Engineer: The target is a TetR family transcriptional regulator: MTSKATRSSKGASDKLARKNASPAEKPATVTKRPVQKNGVASSVNGKVRPNKRSEETVTNILSATEEVVLRSGADRISILDVCQVAGVSRGTFYRYFSSQEDLLDTFSRHKRDSFHESLALALGDIADPDARLNALITYLDNYLEQSRARRLLVVAPDYALGFFRRIFHDSIVRFQDLLGIVFDEWDARLGIKIDRELVCEMIIRYVLSEVLVPEGVSRRLLPVRVRKLVVALTVGSTSRSRR

The starting minibinder is: MNFLDGLTDEEFNRFFRQFDRKTRRRIAMFLFRKADDLERESDRNGDIDLFDEAYEVFLQGFRILFLA

Computed backbone of the complex, before any changes:
């Protein structure tokens, strides 16, 4: 597990900070296993297998990537900066990621999955429909207040837009799952079937709109607007269904 | 709203559970219409107090409509 390349050459850390691409040519350590660059290193049973320590190293690199992206905003992330922030050697980096593109793609999926995991944890086992909806809305309000998404749009707009497009449809599905018991209870209380996909889509579109055009809100909070949408779909549906 | 504002949550729920679902829906519809009227008036004159009242009236209607 512990590779010499992971720790060694710390004596060169000063040079790493200079973006001296001394080595674009070859992090010698990484080239020991040519198959690793295929992104199938785990399937080839290379030096690195998924385990707790390996996952921790990847997570540290991805966290460092976020910091560097928000700081530099460059189309090309400095791999040396990522390694310095993560506290890993370039040799260790290349055991897990074959390129800057591979890093950014993995980072995007990580951010998507982390968002949904954090949201699911915030909801936990809350079964009461109003409490569960409020927990979702509280999470989204905090997300909007932190302005990380808006900062990403400023410093890395092409990446930010691609990220939002990637998560949009997945979020609609995941919100329906997360709010399923809310809709089930509301449907039961009213004897109807609320269009939950539409409600979840509109919540996500509202959040994205707040990220892109923050002044466009009516100054009213997401809680009331979501409930107004539900009522509009409920009242209209109930009136029609009784025909 | 004075009447509804003076109720605890338990009193509110107990009072409106007396009505069948059809009646609760009619009461909620009235409150939603009143909230819309207050919001439109607030938009015309910029009165933030009316806007907040509109939201409170709306939330009361929502509670009645979705009451278990």
């Amino acid at each position: 597990m512990t590779s010499k390349a992971t720790r060694s050459s710390k004596g060169a850390s000063d040079k790493l900070a200079r973006k001296n691409a001394s080595p674009a040519e070859k992090p010698a350590t990484v080239t020991k296993r040519p198959v690793q660059k295929n992104g199938v290193a785990s399937s080839v049973n290379g030096k690195v297998r998924p385990n707790k320590r390996s996952e921790e190293t990847v997570t540290n690199i991805l966290s460092a990537t976020e910091e560097v992206v928000l700081r530099s905003g460059a189309d090309r992330i400095s791999i040396l900066d990522v390694c310095q922030v993560a506290g890993v050697s370039r040799g260790t980096f290349y055991r897990y990621f074959s390129s800057q593109e591979d890093l950014l793609d993995t980072f995007s999926r990580h951010k998507r999955d982390s968002f949904h995991e954090s949201l699911a944890l915030a909801l936990g086992d809350i079964a009461d429909p109003d409490a569960r909806l409020n927990a979702l809305i509280t999470y989204l309000d905090n997300y909007l207040e932190q302005s990380r998404a808006r900062r990403l749009l400023v410093v890395a707009p092409d990446y930010a837009l691609g990220f939002f497009r990637r998560i949009f449809h997945d979020s609609i599905v995941r919100f329906q799952d997360l709010l399923g018991i809310v809709f089930d209870e509301w449907d039961a209380r009213l004897g109807i079937k609320i269009d939950r996909e539409l409600v979840c889509e509109m919540i996500i579109r509202y959040v994205l709109s707040e990220v892109l055009v923050p002044e466009g809100v009516s100054r009213r909070l997401l809680p009331v607007r979501v409930r107004k949408l539900v009522v509009a779909l409920t009242v209209g549906s109930t009136s029609r269904s009784r025909r | 709203m004075n009447f509804l504002d003076g109720l605890t949550d338990e009193e509110f729920n107990r009072f409106f559970r007396q009505f069948d679902r059809k009646t609760r829906r009619r009461i909620a519809m009235f409150l939603f219409r009143k909230a819309d009227d207050l919001e439109r008036e607030s938009d015309r004159n910029g009165d933030i107090d009316l806007f907040d009242e509109a939201y409170e009236v709306f939330l009361q209607g929502f509670r009645i409509l979705f009451l278990a």

Analyst: All structures and binding effects here are computed, not measured.

Engineer: What does F58→G + F66→L do to the binder?

Analyst: F58 lies against target V224, R227, K228 and V231, and F66 against target W186, L190 and V230. Predicted affinity falls sharply, and no reliable pose emerges. Removing both rings probably sacrifices hydrophobic burial, though their effects cannot be separated.

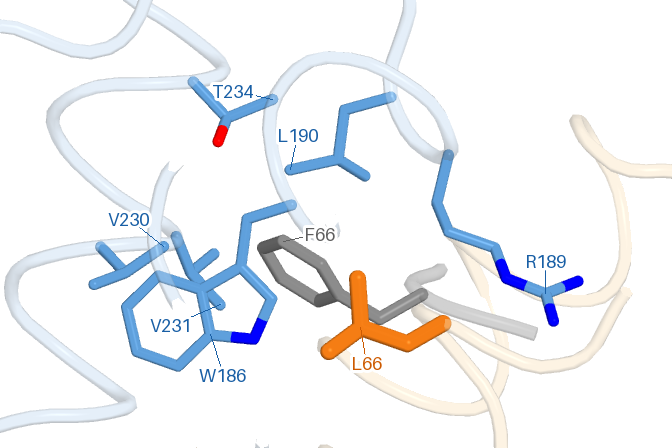
F66→L near target W186, L190 and V230, with the old side chain gray, the new one orange and target residues blue. Only one of the repeated predictions is pictured each time, with dashes for its possible hydrogen bonds; only those that persist from model to model count as bonds in the text.

Engineer: And D52→E, in helix 4?

Analyst: D52 has no consistent target contact. Computed binding is essentially unchanged, so the baseline stays. The longer glutamate only grazes target R220, apparently too little to matter.

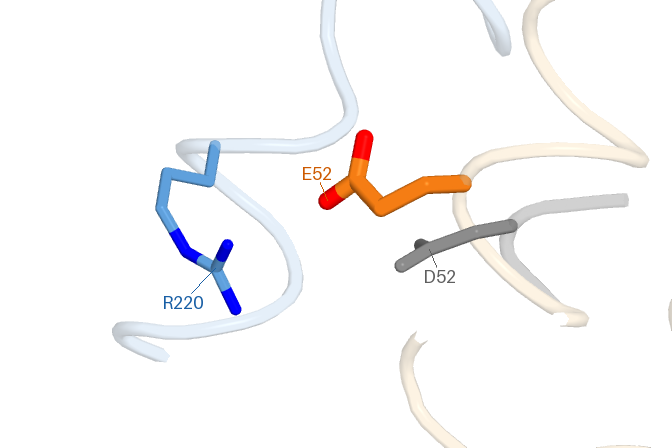
D52→E beside target R220.

Engineer: What about F66→Q?

Analyst: Besides its hydrophobic contacts, F66 makes a backbone hydrogen bond to target R189. The mutation is predicted to weaken binding, and the binder's placement becomes uncertain. A polar amide likely suits that greasy patch poorly.

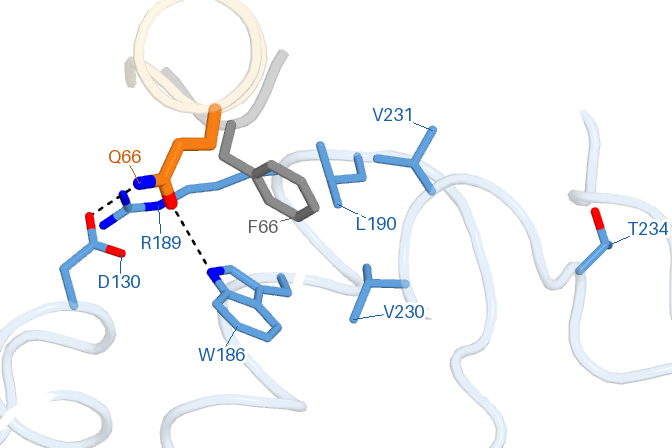
F66→Q among target W186, R189, L190 and V230.

Engineer: How does L65→Y fare?

Analyst: L65, in helix 4, rests on target L190. The modelled interface improves, and this design becomes the baseline. Tyrosine keeps that contact, reaches target V231 and T234, and hydrogen bonds to T234. A larger ring with a polar tip seems well matched to a hydrophobic surface bordered by threonine. Binder F66 also picks up target I194.

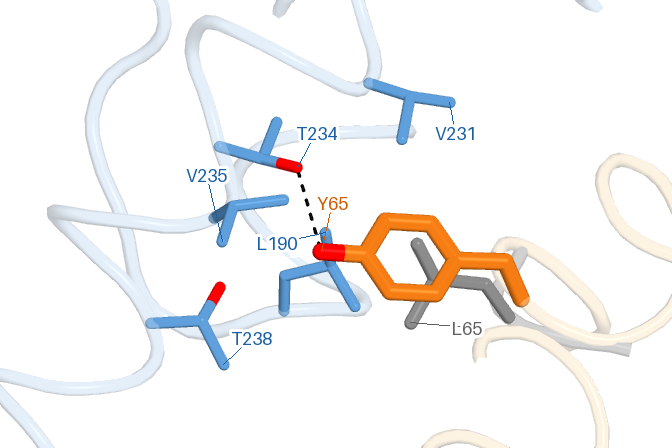
L65→Y with target L190, V231 and T234.

Engineer: What happens with R25→N + E39→W, in helix 3?

Analyst: R25 now only brushes target V235 and T238, while E39 forms a salt bridge with target K228. Computed binding drops steeply, with no dependable pose. Tryptophan cannot replace the charge pairing, a plausible cause, but neither mutation is isolated.

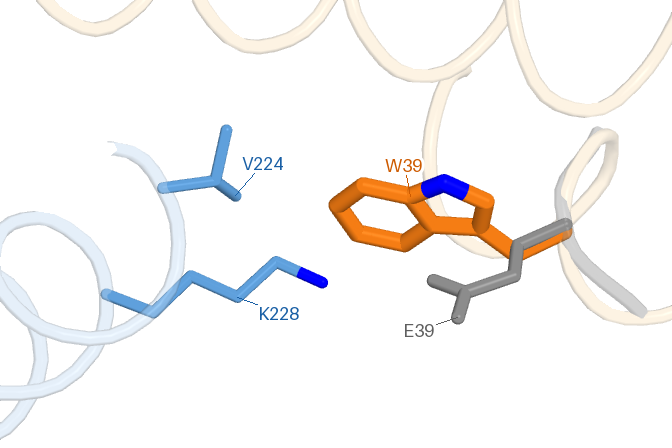
E39→W near target V224 and K228, with the variant laid onto the baseline pose.

Engineer: What about Y55→F?

Analyst: Y55, in helix 4, sits against target V224. The modelled interface deteriorates badly, leaving the pose unresolved. Only a hydroxyl is removed, and the contacts do not explain why that matters so much.

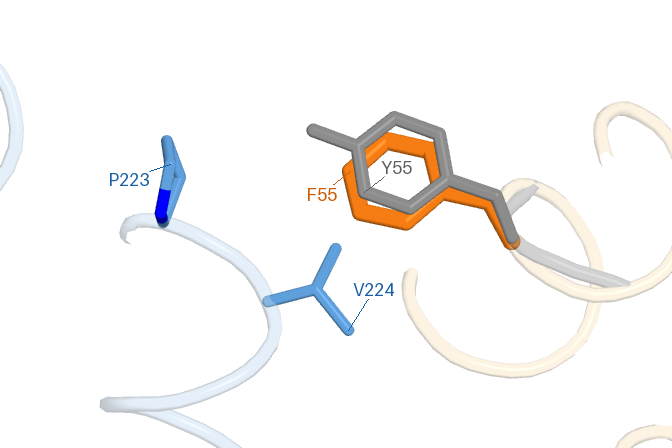
Y55→F near target P223 and V224, overlaid on the baseline pose.

Engineer: And Y55→E + A68→S?

Analyst: Y55 touches target V224, and A68, the binder's last residue, leans on target R189. Predicted affinity falls a long way. Both contacts survive and E55 adds a salt bridge to target R220, but binder F66 loses target I194. A new charge pair evidently does not guarantee a better design.

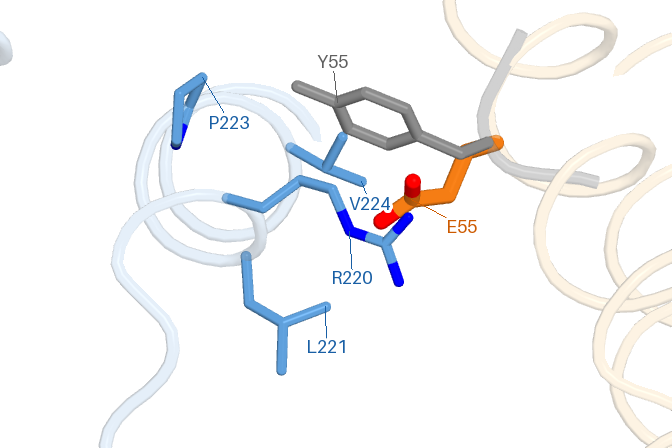
Y55→E with target R220, L221 and V224.

Engineer: What comes of R21→L + R25→V?

Analyst: R21, in helix 3, hydrogen bonds to the backbone of target R189, though it lies near the like-charged target R242. R25 is marginal. Computed binding goes down. L21 meets target L190, V25 has no steady partner, and binder F62 and F66 lose target W186 and I194, respectively. Leucine cannot supply arginine's hydrogen bond, which may contribute.

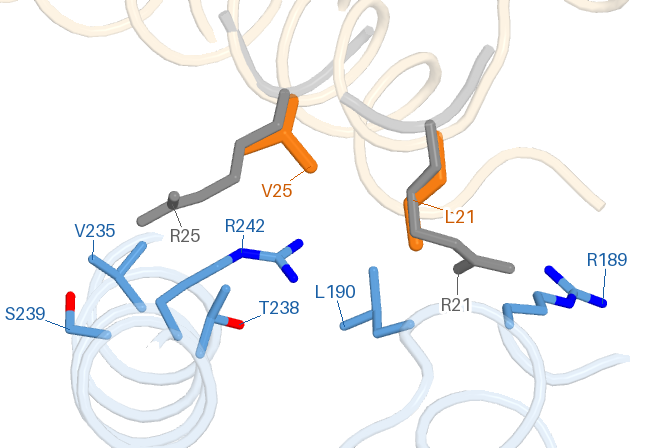
R21→L + R25→V near target R189, L190, T238 and R242.

Engineer: How about R25→D + F58→D?

Analyst: R25 skims target V235 and T238, while F58 covers target V224, R227 and K228. The pair is predicted to weaken binding greatly, and no trustworthy pose remains. Despite the basic neighbors, position 58 may need a ring against valine and the carbon stems of arginine and lysine.

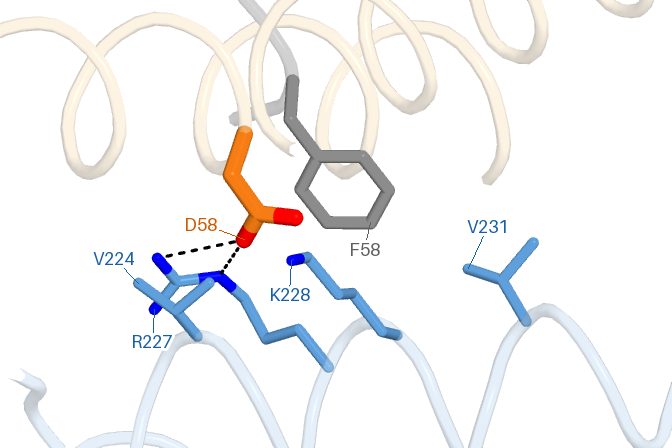
F58→D by target V224, R227 and K228.

Engineer: What does R17→Q + M29→F do?

Analyst: R17, in helix 2, has no lasting target contact, and M29, in helix 3, just reaches target V235. Predicted affinity rises, and both mutations join the baseline. Q17 remains uninvolved, while F29 settles against target V231 and V235. A broad ring covering these valines is the likelier explanation, though it is not tested alone.

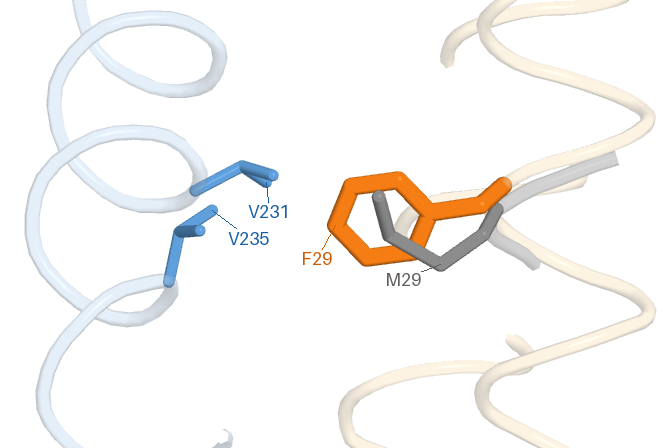
M29→F beside target V231 and V235.

Engineer: And F66→W?

Analyst: F66 now nestles among target W186, L190, I194 and V230. Computed binding goes down dramatically, without a credible pose. Tryptophan may be too bulky, suggesting that shape matters here as well as hydrophobicity.

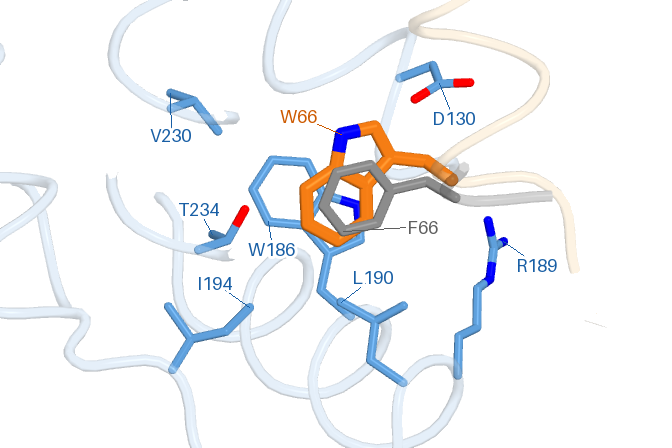
F66→W among target W186, L190, I194 and V230.

Engineer: What about F32→W + A68→G?

Analyst: F32, in helix 3, contacts target V231, and A68 contacts target R189. The modelled interface deteriorates. W32 spans target V231 and V235, but G68 only skims target R189 and L190. The binder shifts, and its F29 and Y65 lose target V231, so the rearrangement may cost more than it gains.

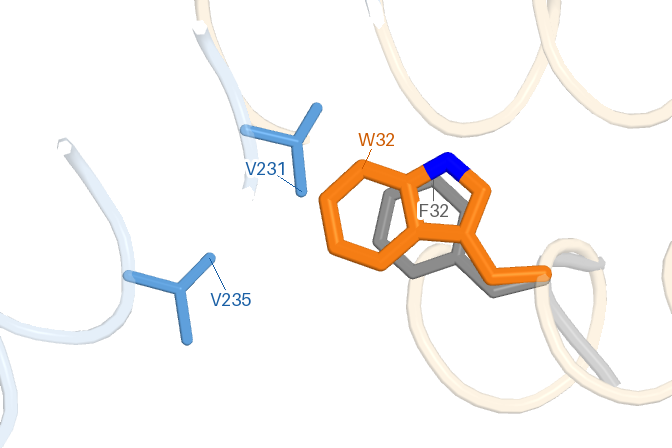
F32→W with target V231 and V235, the old binder laid onto the new pose.

Engineer: How does R25→H + Y55→V turn out?

Analyst: R25 has no steady partner in this baseline, and Y55 lies against target L221 and V224. Predicted affinity falls. H25 grazes target L190, V55 keeps only target V224, and binder F66 loses target I194. Valine's shorter reach may contribute.

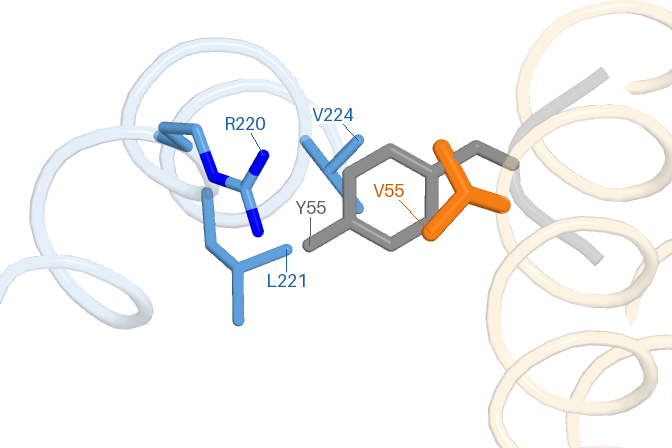
Y55→V near target L221 and V224.

Engineer: And F32→L + F58→L?

Analyst: F32 rests on target V231, and F58 on target V224, R227 and K228. These mutations are predicted to weaken binding severely, and the docking becomes unreliable. Leucine is still hydrophobic, so at least one position probably needs phenylalanine's larger, flat face.

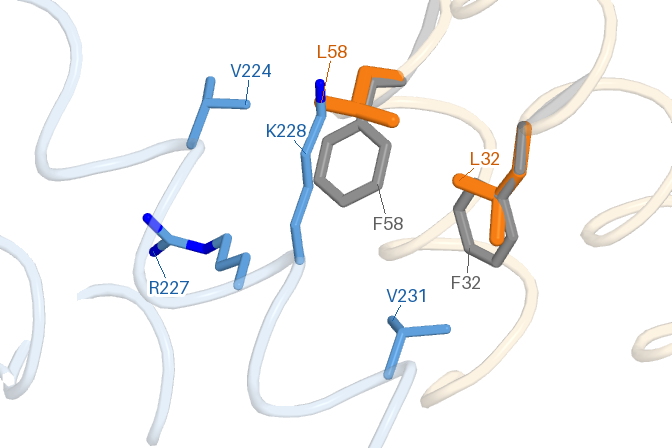
F32→L + F58→L near target V224, R227, K228 and V231, superposed on the baseline pose.

Engineer: What does A68→G do alone?

Analyst: A68 leans on target R189. Computed binding plunges, further than when F32→W accompanies it. G68 scarcely meets target R189 and L190, binder F29 and Y65 lose target V231, and binder F66 loses target I194. Losing the methyl and adding flexibility may loosen the neighboring packing.

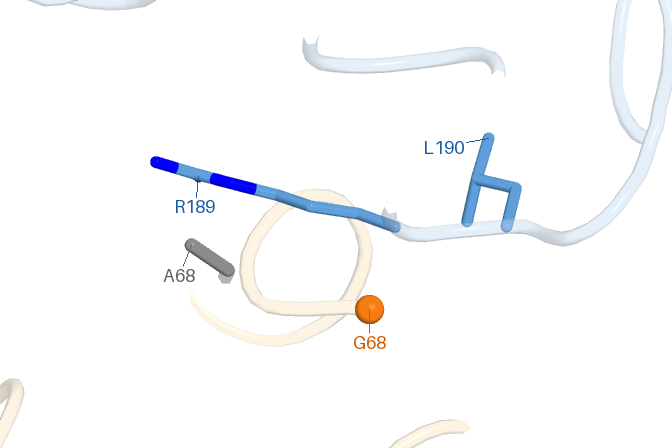
A68→G near target R189 and L190, the old binder laid onto the new pose.

Engineer: What about D52→E + Y55→Q?

Analyst: D52 has no regular target contact, and Y55 touches target L221 and V224. The modelled interface improves, giving a new baseline. E52 forms a salt bridge with target R220, while Q55 keeps target L221. D52→E alone makes little difference on the starting design, so glutamine may help the glutamate reach its partner, although the baseline has also changed.

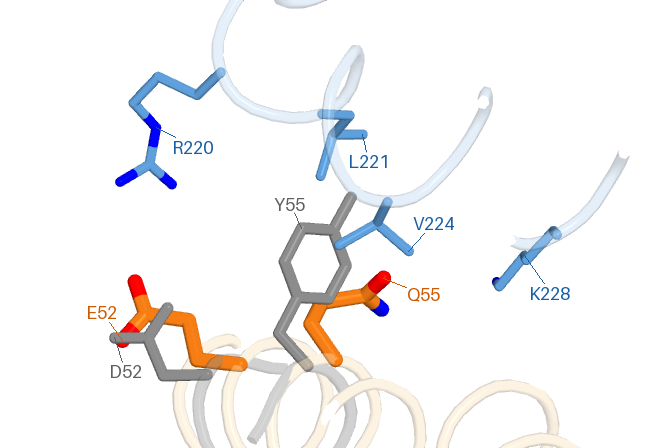
D52→E + Y55→Q with target R220, L221 and V224.

Engineer: And D47→S + F66→L?

Analyst: D47 is a loop residue with no steady target contact, while F66 occupies the patch around target W186. Predicted affinity falls heavily. S47 stays uninvolved. L66 touches target W186, R189 and L190, but loses target I194, V230 and the backbone hydrogen bond to target R189. Leucine probably underfills the site, consistent with every design that replaces F66 faring worse.

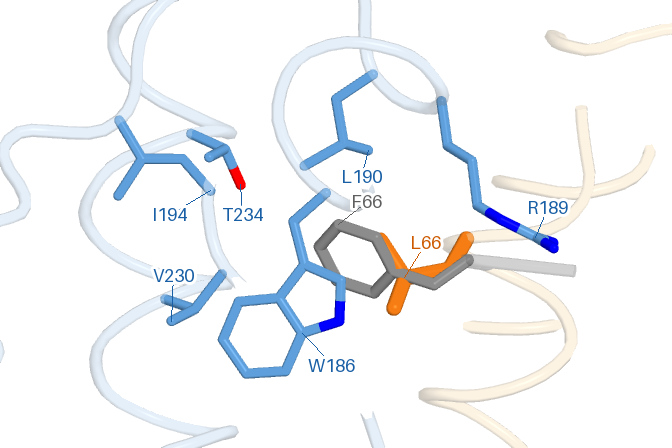
F66→L among target W186, L190, I194 and V230.

Engineer: What happens with F62→L?

Analyst: F62, in helix 4, lies against target W186, R227, V230 and V231. The modelled interface deteriorates drastically, and no convincing pose is found. The smaller leucine likely cannot span this central patch.

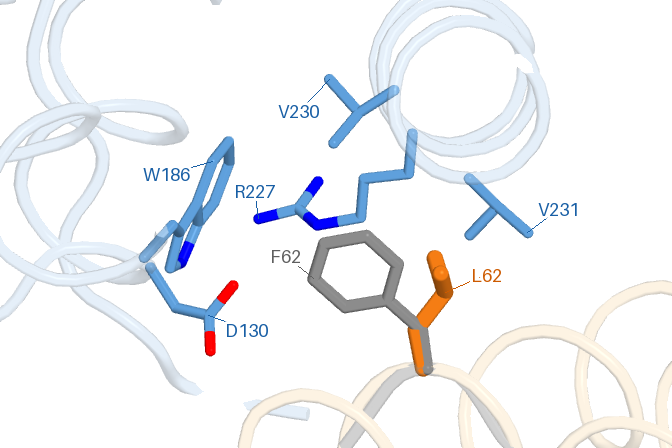
F62→L near target W186, R227, V230 and V231, overlaid on the baseline pose.

Engineer: Which design is best overall?

Analyst: The one carrying R17→Q + M29→F + D52→E + Y55→Q + L65→Y. It is predicted to bind far more strongly than the start, with a confidently modelled interface.

Its sequence is: MNFLDGLTDEEFNRFFQQFDRKTRRRIAFFLFRKADDLERESDRNGDIDLFEEAQEVFLQGFRIYFLA

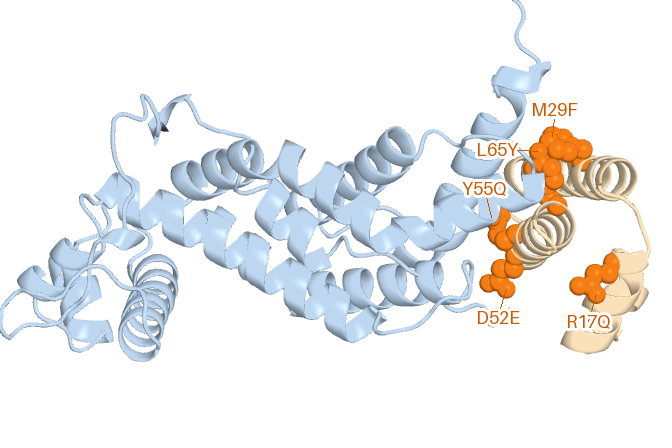
The final complex, with the target pale blue, the binder pale orange and side chains that differ from the start as orange spheres.

Engineer: What does this target want from a binder?

Analyst: The predictions favor an aromatic face on helix 4. Binder F58, F62 and F66 cover the target surface running from V224 and R227 through V230 and V231 to W186, L190 and I194. Binder Y65 adds packing and a hydrogen bond to target T234, while F32 and F29 on helix 3 cover target V231 and V235.

Around that core, they favor binder E39 paired with target K228, E52 paired with target R220 alongside Q55, and R21 and A68 against target R189.

They disfavor shrinking the core rings, putting a polar or bulkier residue at binder position 66, and glycine at 68. Binder position 55 needs care, since even a conservative mutation there is predicted to weaken binding greatly.